This course example concerns a nanobody against the Transglycosylase SLT domain-containing protein from Pseudomonas.

Target sequence, possibly one domain of the full protein: MATSVTWAGLALLCFALKSHSAELPPPAYQLAAHAANIPSEVLYSVALQESGTRLRGQLVPWPWTLNVAGASYRFATRADACTALIIALAQAGPKRVDVGLGQVNMGWNGQRFKSSNPCDALNPYKNLDVAAQMLAELRAWR

Starting nanobody, numbered sequentially along the chain: QVQLVESGGGLVQAEGSLRLSCLVSGDFFGLLSMGWYRQAPGKQREFVARISFRGGTNYADSVRGRFTISKDNSKKTLYLQMGSLQPEDTAVYYCRLLNVGDYWGQGTQVTVSS

This is the structural model for those sequences.
Amino acid sequence: MATSVTWAGLALLCFALKSHSAELPPPAYQLAAHAANIPSEVLYSVALQESGTRLRGQLVPWPWTLNVAGASYRFATRADACTALIIALAQAGPKRVDVGLGQVNMGWNGQRFKSSNPCDALNPYKNLDVAAQMLAELRAWR
Amino acid sequence: QVQLVESGGGLVQAEGSLRLSCLVSGDFFGLLSMGWYRQAPGKQREFVARISFRGGTNYADSVRGRFTISKDNSKKTLYLQMGSLQPEDTAVYYCRLLNVGDYWGQGTQVTVSS
């Protein structure tokens, strides 16, 4: 049956996942979601949408992910992603670079990391904290 | 709008050598991890070699020691140096981007005669 996909539809998908078991998102998502007062399943779903990659046939969020000028690049390690991030910022400019699990735009939102080291945006905990706060701010306008 | 164009294939005798090239169009070549795959008649496409954007390499067991993968960032070109070629290496060889999308070249035929 064809169903319309809406904001409510996305939330129902998250609830359907809950109904199958008491499975929770990994602890990093729970911590960030709790601090932002949002459901951890919503944060995890956003991370899947933003940084999801196929790993052995399963879609999982990938922390070593950059979007540079509209193209998504994946890296095997944090060190590789950090080297690539420095290059991408220099060549594309921060407004064209999104980073990490939540794909945080470095030009518009990079200041939220409160760090002179741009590679701090790759830290899964820091990235999810920023992404969760941004998501909480969007919900306040609903 | 990334395009991959392979070249350098052809007919060669067993124990011979070939060098394949893959020219990449587009920006940010220095961020690319890339690889070579091949498909022999009647077989599925199989991994041959890969190189990370930082230069780390990995090879299929069947080609290790005979093939060398490399990149030239200034020329936006990926290479496969193939040595000690055997008839079993006969295939269409494809280059591929590994860390961006699902981009493949058109393929170049390598035929190794006994």
């Amino acid at each position: 049956m064809a169903t319309s996909v809406t904001w409510a539809g996305l939330a129902l998908l998250c609830f359907a996942l809950k109904s199958h078991s008491a499975e929770l998102p990994p602890p990093a998502y729970q911590l960030a979601a709790h601090a932002a007062n949002i459901p951890s399943e919503v944060l995890y779903s956003v991370a899947l949408q933003e940084s999801g990659t196929r790993l052995r046939g399963q879609l999982v969020p990938w922390p070593w992910t950059l979007n540079v000028a509209g193209a998504s690049y994946r890296f095997a390690t944090r060190a590789d992603a950090c080297t690539a991030l420095i290059i991408a910022l220099a060549q594309a400019g921060p407004k064209r670079v999104d980073v990490g699990l939540g794909q945080v735009n470095m030009g518009w939102n990079g200041q939220r990391f409160k760090s002179s080291n741009p590679c701090d945006a790759l830290n899964p905990y820091k990235n999810l904290d920023v992404a969760a706060q941004m998501l909480a701010e969007l919900r306040a306008w609903r | 709008q990334v395009q991959l164009v392979e070249s350098g294939g052809g007919l060669v005798q067993a124990e011979g050598s070939l060098r394949l090239s893959c020219l990449v169009s587009g920006d940010f070549f220095g961020l690319l991890s890339m690889g070579w795959y091949r498909q022999a008649p009647g077989k599925q496409r199989e991994f041959v070699a890969r190189i990370s954007f930082r230069g780390g390499t990995n090879y299929a067991d069947s080609v290790r020691g005979r093939f060398t993968i490399s990149k030239d960032n200034s020329k936006k070109t990926l290479y496969l140096q193939m040595g000690s070629l055997q008839p079993e290496d006969t295939a269409v060889y494809y280059c591929r981007l590994l860390n961006v999308g699902d981009y493949w070249g058109q393929g170049t035929q390598v035929t190794v005669s006994s």

The structures and binding effects described here were all computed, not measured; they are plausible, but they remain predictions.

## Mutant G30V

G30 sat in CDR1 of the binder. With no side chain beyond a hydrogen, it made no steady contact with the target. The mutation put a small, branched hydrophobic group in its place.

Where G30V was made, this binder's predicted affinity climbed. The mutant became the current lead. V30 came only loosely within reach of I87 and Q91, both on target helices. A little added hydrophobic surface near I87 may have helped, though such light contact is thin evidence for the gain.

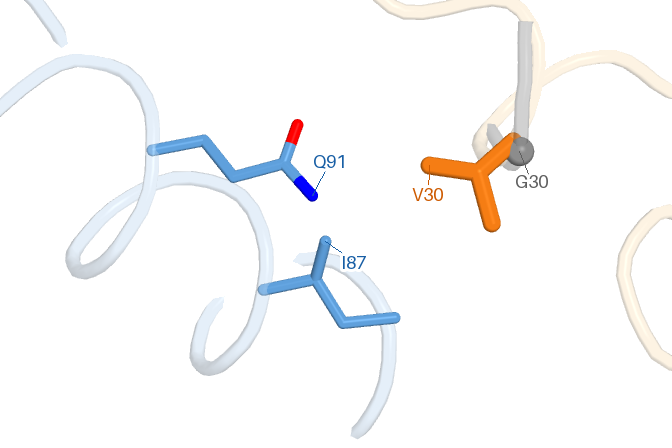
Close-up of G30V with target residues I87 and Q91; the old side chain is gray, the new one orange and the target's residues blue. Throughout, dashed lines are the polar contacts of just the one model drawn; a bond that most other predictions lack is treated as absent in the text.

## Mutant G56R

G56 belonged to CDR2 and had no steady contact with the target. The mutation replaced the smallest residue with a long, positively charged one.

Relative to the current lead, G56R was predicted to bind worse, so V30 was carried forward without it. R56 found no steady partner on the target either. The contacts therefore don't explain the loss; they show only that adding a long charged side chain here did not create a new anchor.

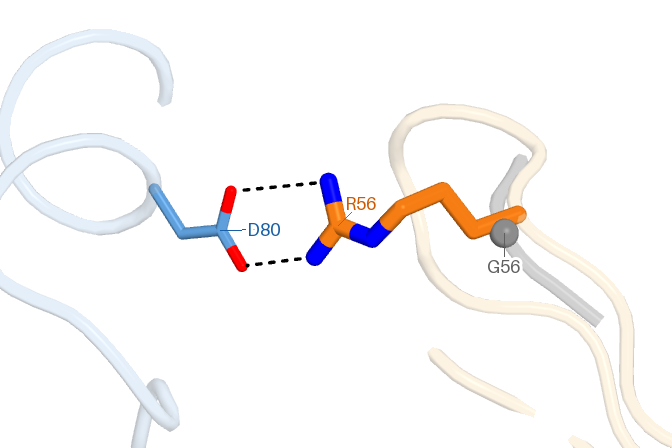
Close-up of G56R, with target residue D80 drawn.

## Mutant S33N

S33, near the end of CDR1, also lacked a steady target contact. The mutation exchanged its small hydroxyl side chain for a larger amide, keeping the position polar and uncharged.

Of the two, the current lead and the S33N mutant, the better predicted binder of the target was the mutant. It became the new lead, now carrying V30 and N33. Yet N33 made no steady target contact, so the modelled interface gives no direct reason for the improvement. An effect within the binder is possible, but the contacts don't demonstrate one.

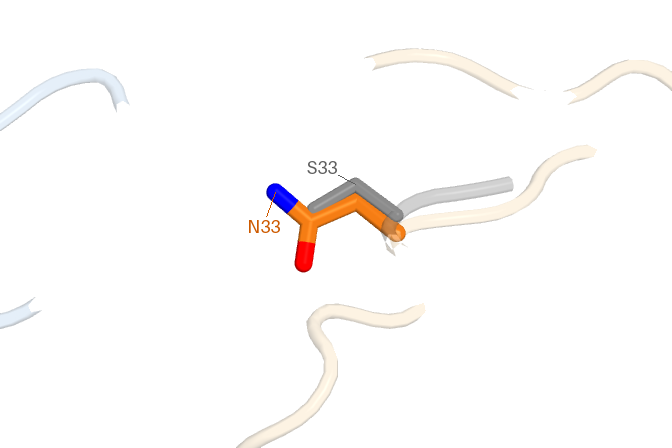
Close-up of S33N, where no target residue is close enough to be drawn.

## Mutant F28W

F28, at the start of CDR1, packed against V68 and A69 on one side of the target site and the helical residues Q91 and A92 on the other. The mutation kept an aromatic side chain but made it larger.

Where F28W was made, this binder's predicted affinity fell steeply, and F28 stayed in the lead. W28 still packed against target V68, Q91 and A92, but its contact with A69 was gone. Elsewhere, binder N99 lost its side-chain hydrogen bond to the backbone of target R74, along with its packing there. The larger ring may have fitted this patch less well.

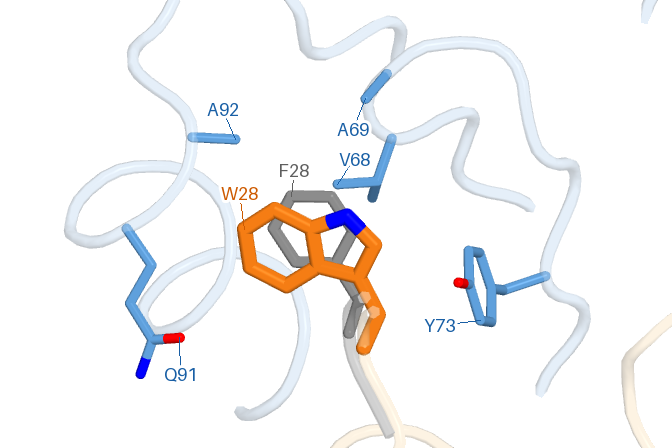
Close-up of F28W, with target residues V68, A69, Y73, Q91 and A92 drawn.

## Mutant V100N

V100, in CDR3, packed against Y73 on a target strand. The mutation replaced a hydrophobic side chain with a polar amide.

Relative to the current lead, V100N was predicted to bind about the same, and it was not carried forward. N100 kept the packing on target Y73 and added a side-chain hydrogen bond to the backbone of target S72. Meanwhile, binder R54 lost its hydrogen bond to target T83. One gain and one loss may have roughly balanced, though contact lists alone cannot prove it.

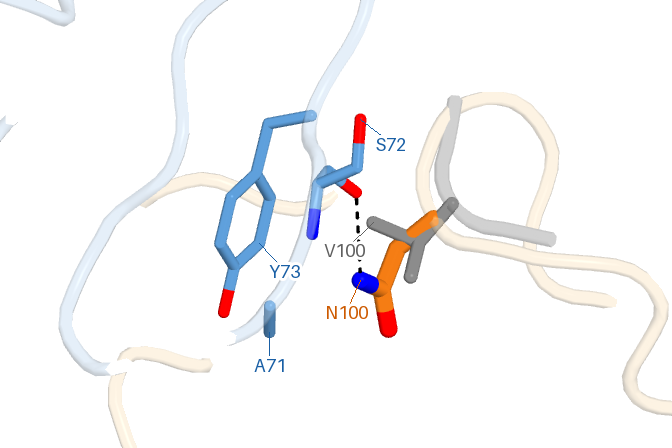
Close-up of V100N, with target residues A71, S72 and Y73 drawn.

## Mutant F28N

This mutation returned to F28, which in the lead still packed on target V68, A69, Q91 and A92. Here the aromatic ring gave way to a shorter, polar amide.

Of the two, the current lead and the F28N mutant, the better predicted binder was the current lead, which stayed unchanged. N28 did form hydrogen bonds to the backbone of target V68 and to target Y73, and it packed on both residues. But it no longer reached A69, Q91 or A92. Binder N99 also lost its side-chain hydrogen bond and packing at target R74, and binder R54 lost its hydrogen bond to T83. The new polar contacts probably did not repay the lost hydrophobic surface.

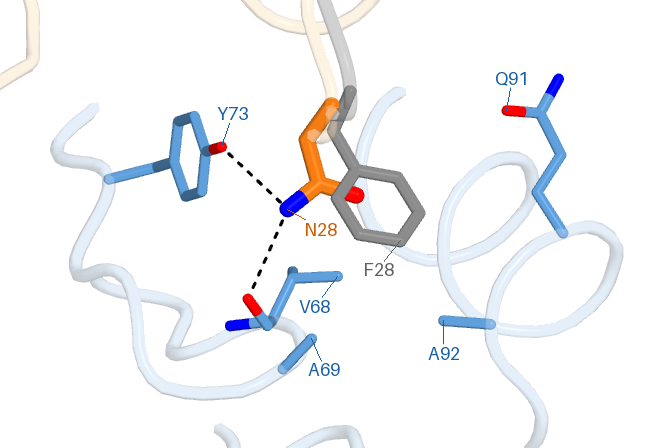
Close-up of F28N, with target residues V68, A69, Y73, Q91 and A92 drawn.

## Mutant D27M

D27, next to F28 in CDR1, came only marginally close to target Y73. The mutation removed a negative charge and supplied a long, hydrophobic side chain.

Where D27M was made, this binder's predicted affinity was preserved; the lead kept D27. M27 packed properly on target Y73. The backbone of binder F28 gained a hydrogen bond to Y73, and binder V30 now packed on target I87, while N99 lost its packing on R74. The extra contacts brought no clear predicted benefit, a reminder that a longer contact list need not mean a better binder.

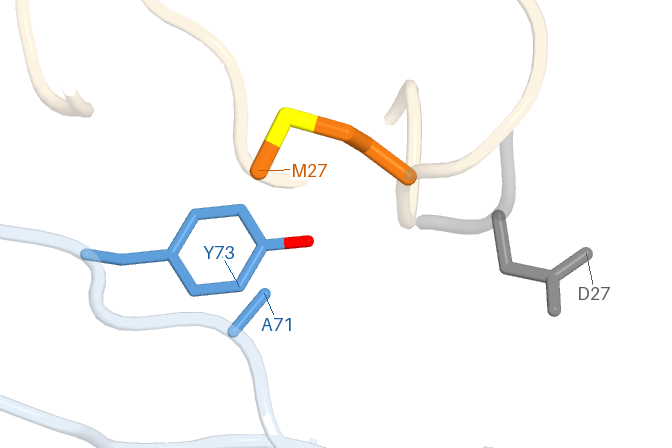
Close-up of D27M, with target residues A71 and Y73 drawn.

## Mutant N99I

N99, in CDR3, met R74 on a target strand in two ways: a hydrogen bond between the two backbones, and another from its side chain to the R74 backbone. It also packed on R74. The mutation substituted a hydrophobic side chain that cannot form hydrogen bonds.

Relative to the current lead, N99I was predicted to bind far worse, and N99 was retained. The model settled on no reliable placement for this mutant, so its new contacts cannot be described. Losing the side-chain hydrogen bond is a likely part of the problem.

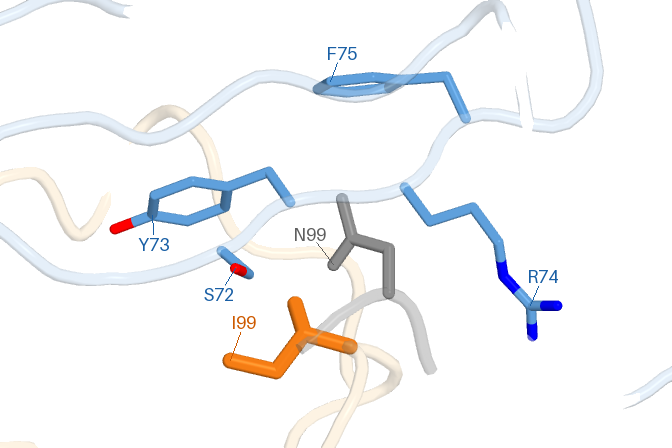
Close-up of N99I, with target residues S72, Y73, R74 and F75 drawn.

## Mutant V100S

The next mutation came back to V100, still packed against target Y73 in the lead. This time the replacement was serine, small and polar.

Of the two, the current lead and the V100S mutant, the better predicted binder was the mutant. It became the new lead, with V30, N33 and S100 together. S100 formed a side-chain hydrogen bond to the backbone of target S72 and still packed on Y73. That bond may have helped, but N100 had made the same kind of contact without a predicted gain. The contacts don't settle why serine did better.

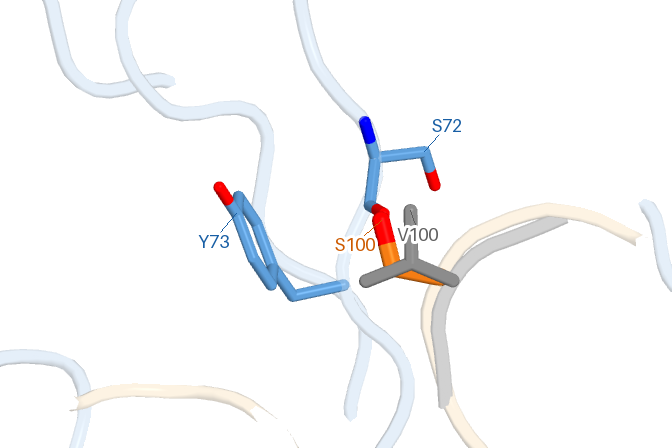
Close-up of V100S, with target residues S72 and Y73 drawn.

## Mutant F53D

F53, in CDR2, packed broadly in the current lead, touching target F75, D80, T83, A84 and I87. The mutation replaced its large aromatic ring with a short, negatively charged side chain.

Where F53D was made, this binder's predicted affinity dropped sharply, so F53 stayed. No dependable placement emerged for the mutant, and its contacts must be left open. Loss of the hydrophobic ring is a likely cause, and a negative charge near target D80 would be expected to be unfavorable too.

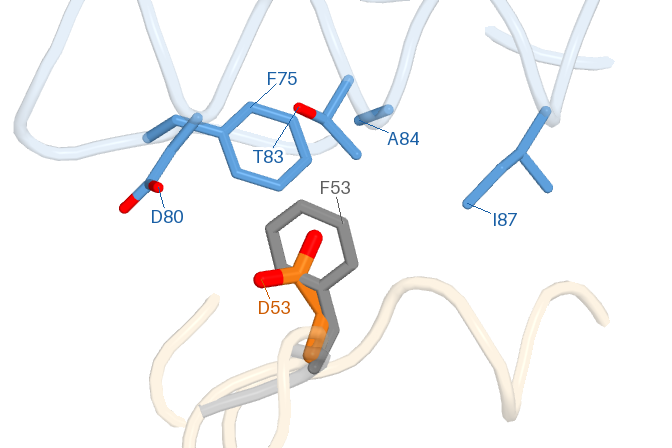
Close-up of F53D, the mutant laid onto the earlier design's pose, with target residues F75, D80, T83, A84 and I87 drawn.

## Mutant R54T

R54, beside F53 in CDR2, formed a salt bridge with target D80 and packed on D80 and T83. The mutation removed the positive charge and left a much shorter polar side chain.

Relative to the current lead, R54T was predicted to bind about the same, and the lead kept R54. T54 had only a glancing contact with D80. The salt bridge therefore appears to contribute little overall in these predictions, however striking it looks in a model.

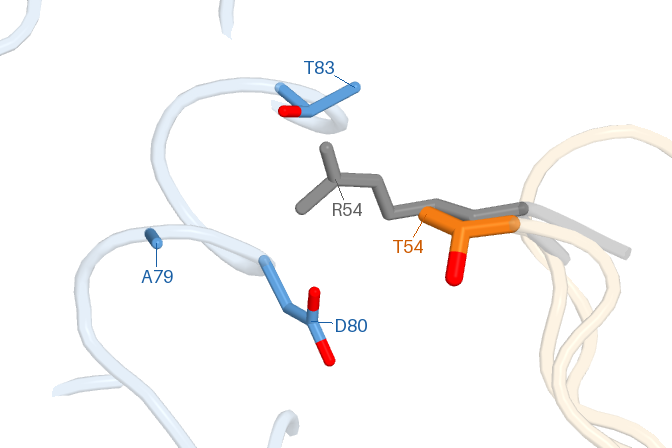
Close-up of R54T, with target residues A79, D80 and T83 drawn.

## Mutant F53A

F53 was tested again, with its packing on target F75, D80, T83, A84 and I87 intact in the lead. Alanine stayed nonpolar but removed the entire ring.

Of the two, the current lead and the F53A mutant, the better predicted binder was the current lead, by a wide margin. It was kept. A53 made no steady contact with the target. Being uncharged did not rescue it, which suggests that the size of the phenylalanine side chain matters here.

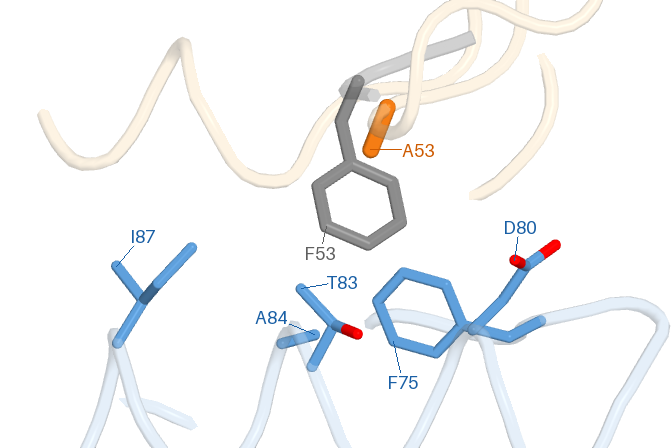
Close-up of F53A, with target residues F75, D80, T83, A84 and I87 drawn.

## Mutant N99Q

N99 still held the backbone of target R74 through both its own backbone and its side chain. The mutation kept the amide group but placed it on a longer side chain.

Where N99Q was made, this binder's predicted affinity fell heavily, and the lead kept N99. Q99 made only weak contacts with target S72, Y73, R74 and F75; both hydrogen bonds to R74 were gone. Binder R54 also lost its packing on T83, and S100 its packing on Y73. An amide alone was evidently not enough in the model; the extra length probably disturbed the fit.

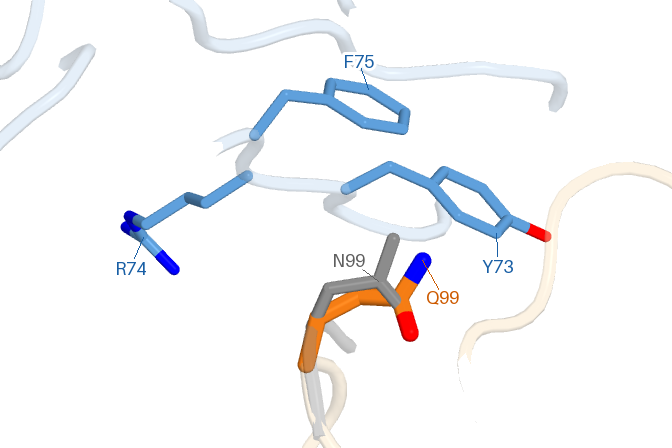
Close-up of N99Q, with target residues Y73, R74 and F75 drawn.

## Mutant F28R

At F28, the lead still packed on target V68, A69, Q91 and A92. The mutation introduced a long, positively charged side chain in place of the aromatic ring.

Relative to the current lead, F28R was predicted to bind worse, and F28 was retained. R28 packed only on target V68, while its backbone formed a hydrogen bond to Y73. A charged side chain was probably a poor substitute for the ring's hydrophobic contact with A69 and A92.

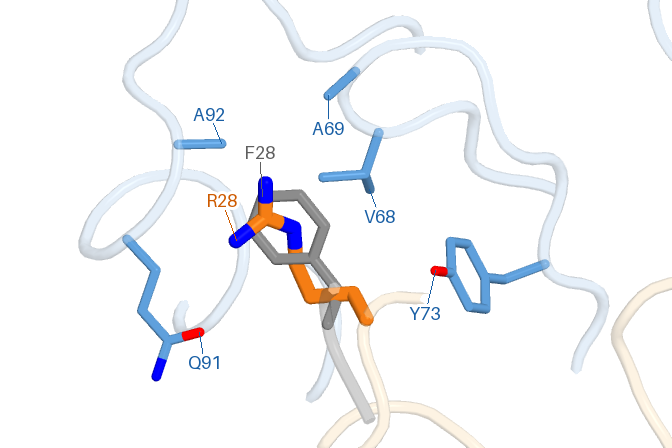
Close-up of F28R, with target residues V68, A69, Y73, Q91 and A92 drawn.

## Mutant F53P

F53 again began with its full set of contacts: target F75, D80, T83, A84 and I87. Proline is nonpolar, but smaller than phenylalanine and not aromatic.

Of the two, the current lead and the F53P mutant, the better predicted binder was once more the current lead, and the gap was large. F53 remained. P53 packed on F75 alone, losing the contacts with the helical residues. Too little hydrophobic surface is the likely explanation.

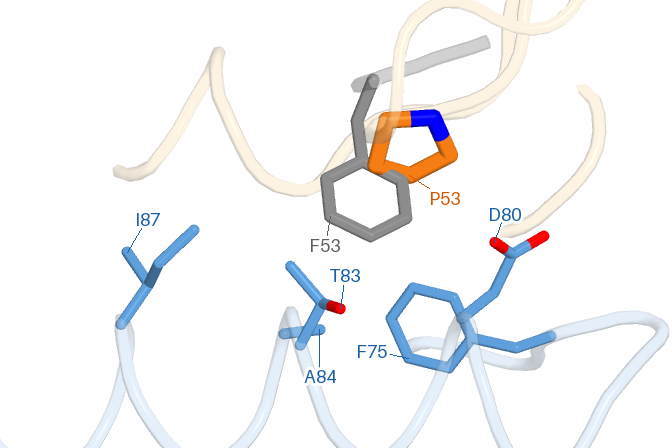
Close-up of F53P, with target residues F75, D80, T83, A84 and I87 drawn.

## Mutant F28W on the S100 background

The tryptophan mutation was repeated, now in a lead that carried S100 as well as V30 and N33. F28 had the same partners as before: target V68, A69, Q91 and A92.

Where F28W was made, this binder's predicted affinity slipped plainly, and the lead kept F28. W28 packed on target V68, Y73, Q91 and A92, but again not on A69. Binder R54 lost its packing on T83. Gaining Y73 did not compensate, consistent with phenylalanine being the better size for this patch.

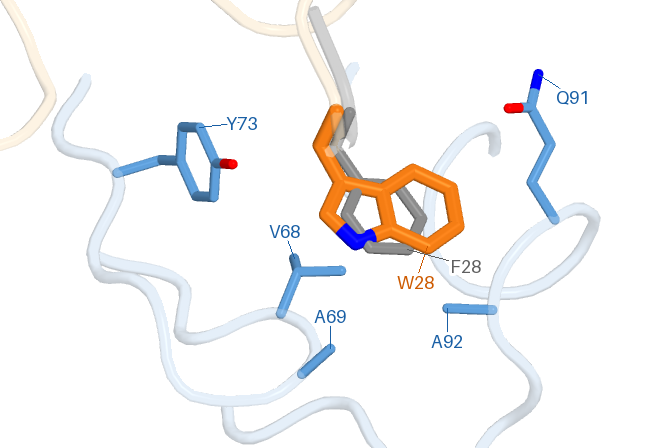
Close-up of F28W in the later lead, with target residues V68, A69, Y73, Q91 and A92 drawn.

## The final design

The overall best was the lead carrying G30V/S33N/V100S, predicted to bind far better than the starting nanobody.

Final nanobody: QVQLVESGGGLVQAEGSLRLSCLVSGDFFVLLNMGWYRQAPGKQREFVARISFRGGTNYADSVRGRFTISKDNSKKTLYLQMGSLQPEDTAVYYCRLLNSGDYWGQGTQVTVSS

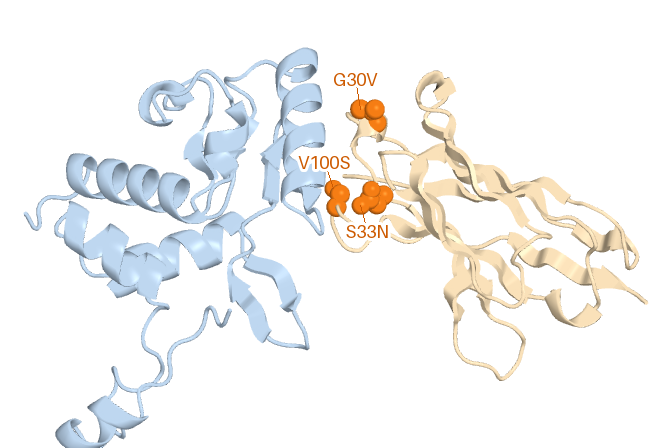
The whole final complex, with the target pale blue, the binder pale orange and the side chains that differ from the start shown as orange spheres.

## What this target wants from a binder

The predictions favor two phenylalanines on the binder. F53 needs to stay large and aromatic to cover target F75, D80, T83, A84 and I87; aspartate, alanine and proline all carried a heavy predicted cost. F28 suits the patch formed by V68, A69, Q91 and A92. Tryptophan, asparagine and arginine all lost the A69 contact and were all predicted to be worse, so neither a bigger ring nor a polar replacement is favored.

N99 is the key polar position. Its fit to the backbone of target R74 seems to require both the amide and the right length, since isoleucine and glutamine each failed badly in the predictions. At position 100, a small polar serine is favored beside S72 and Y73; asparagine only matched the original valine.

Other positions call for more caution. V30 and N33 were each predicted to help, but light contact at one and none at the other leave the reasons uncertain. Arginine at position 56 is best avoided, though its cost is also unexplained. R54 and D27 look tolerant: replacing the first with threonine or the second with methionine changed little. The predictions favor protecting the F28, F53 and N99 contacts before pursuing extra charge or a longer list of contacts.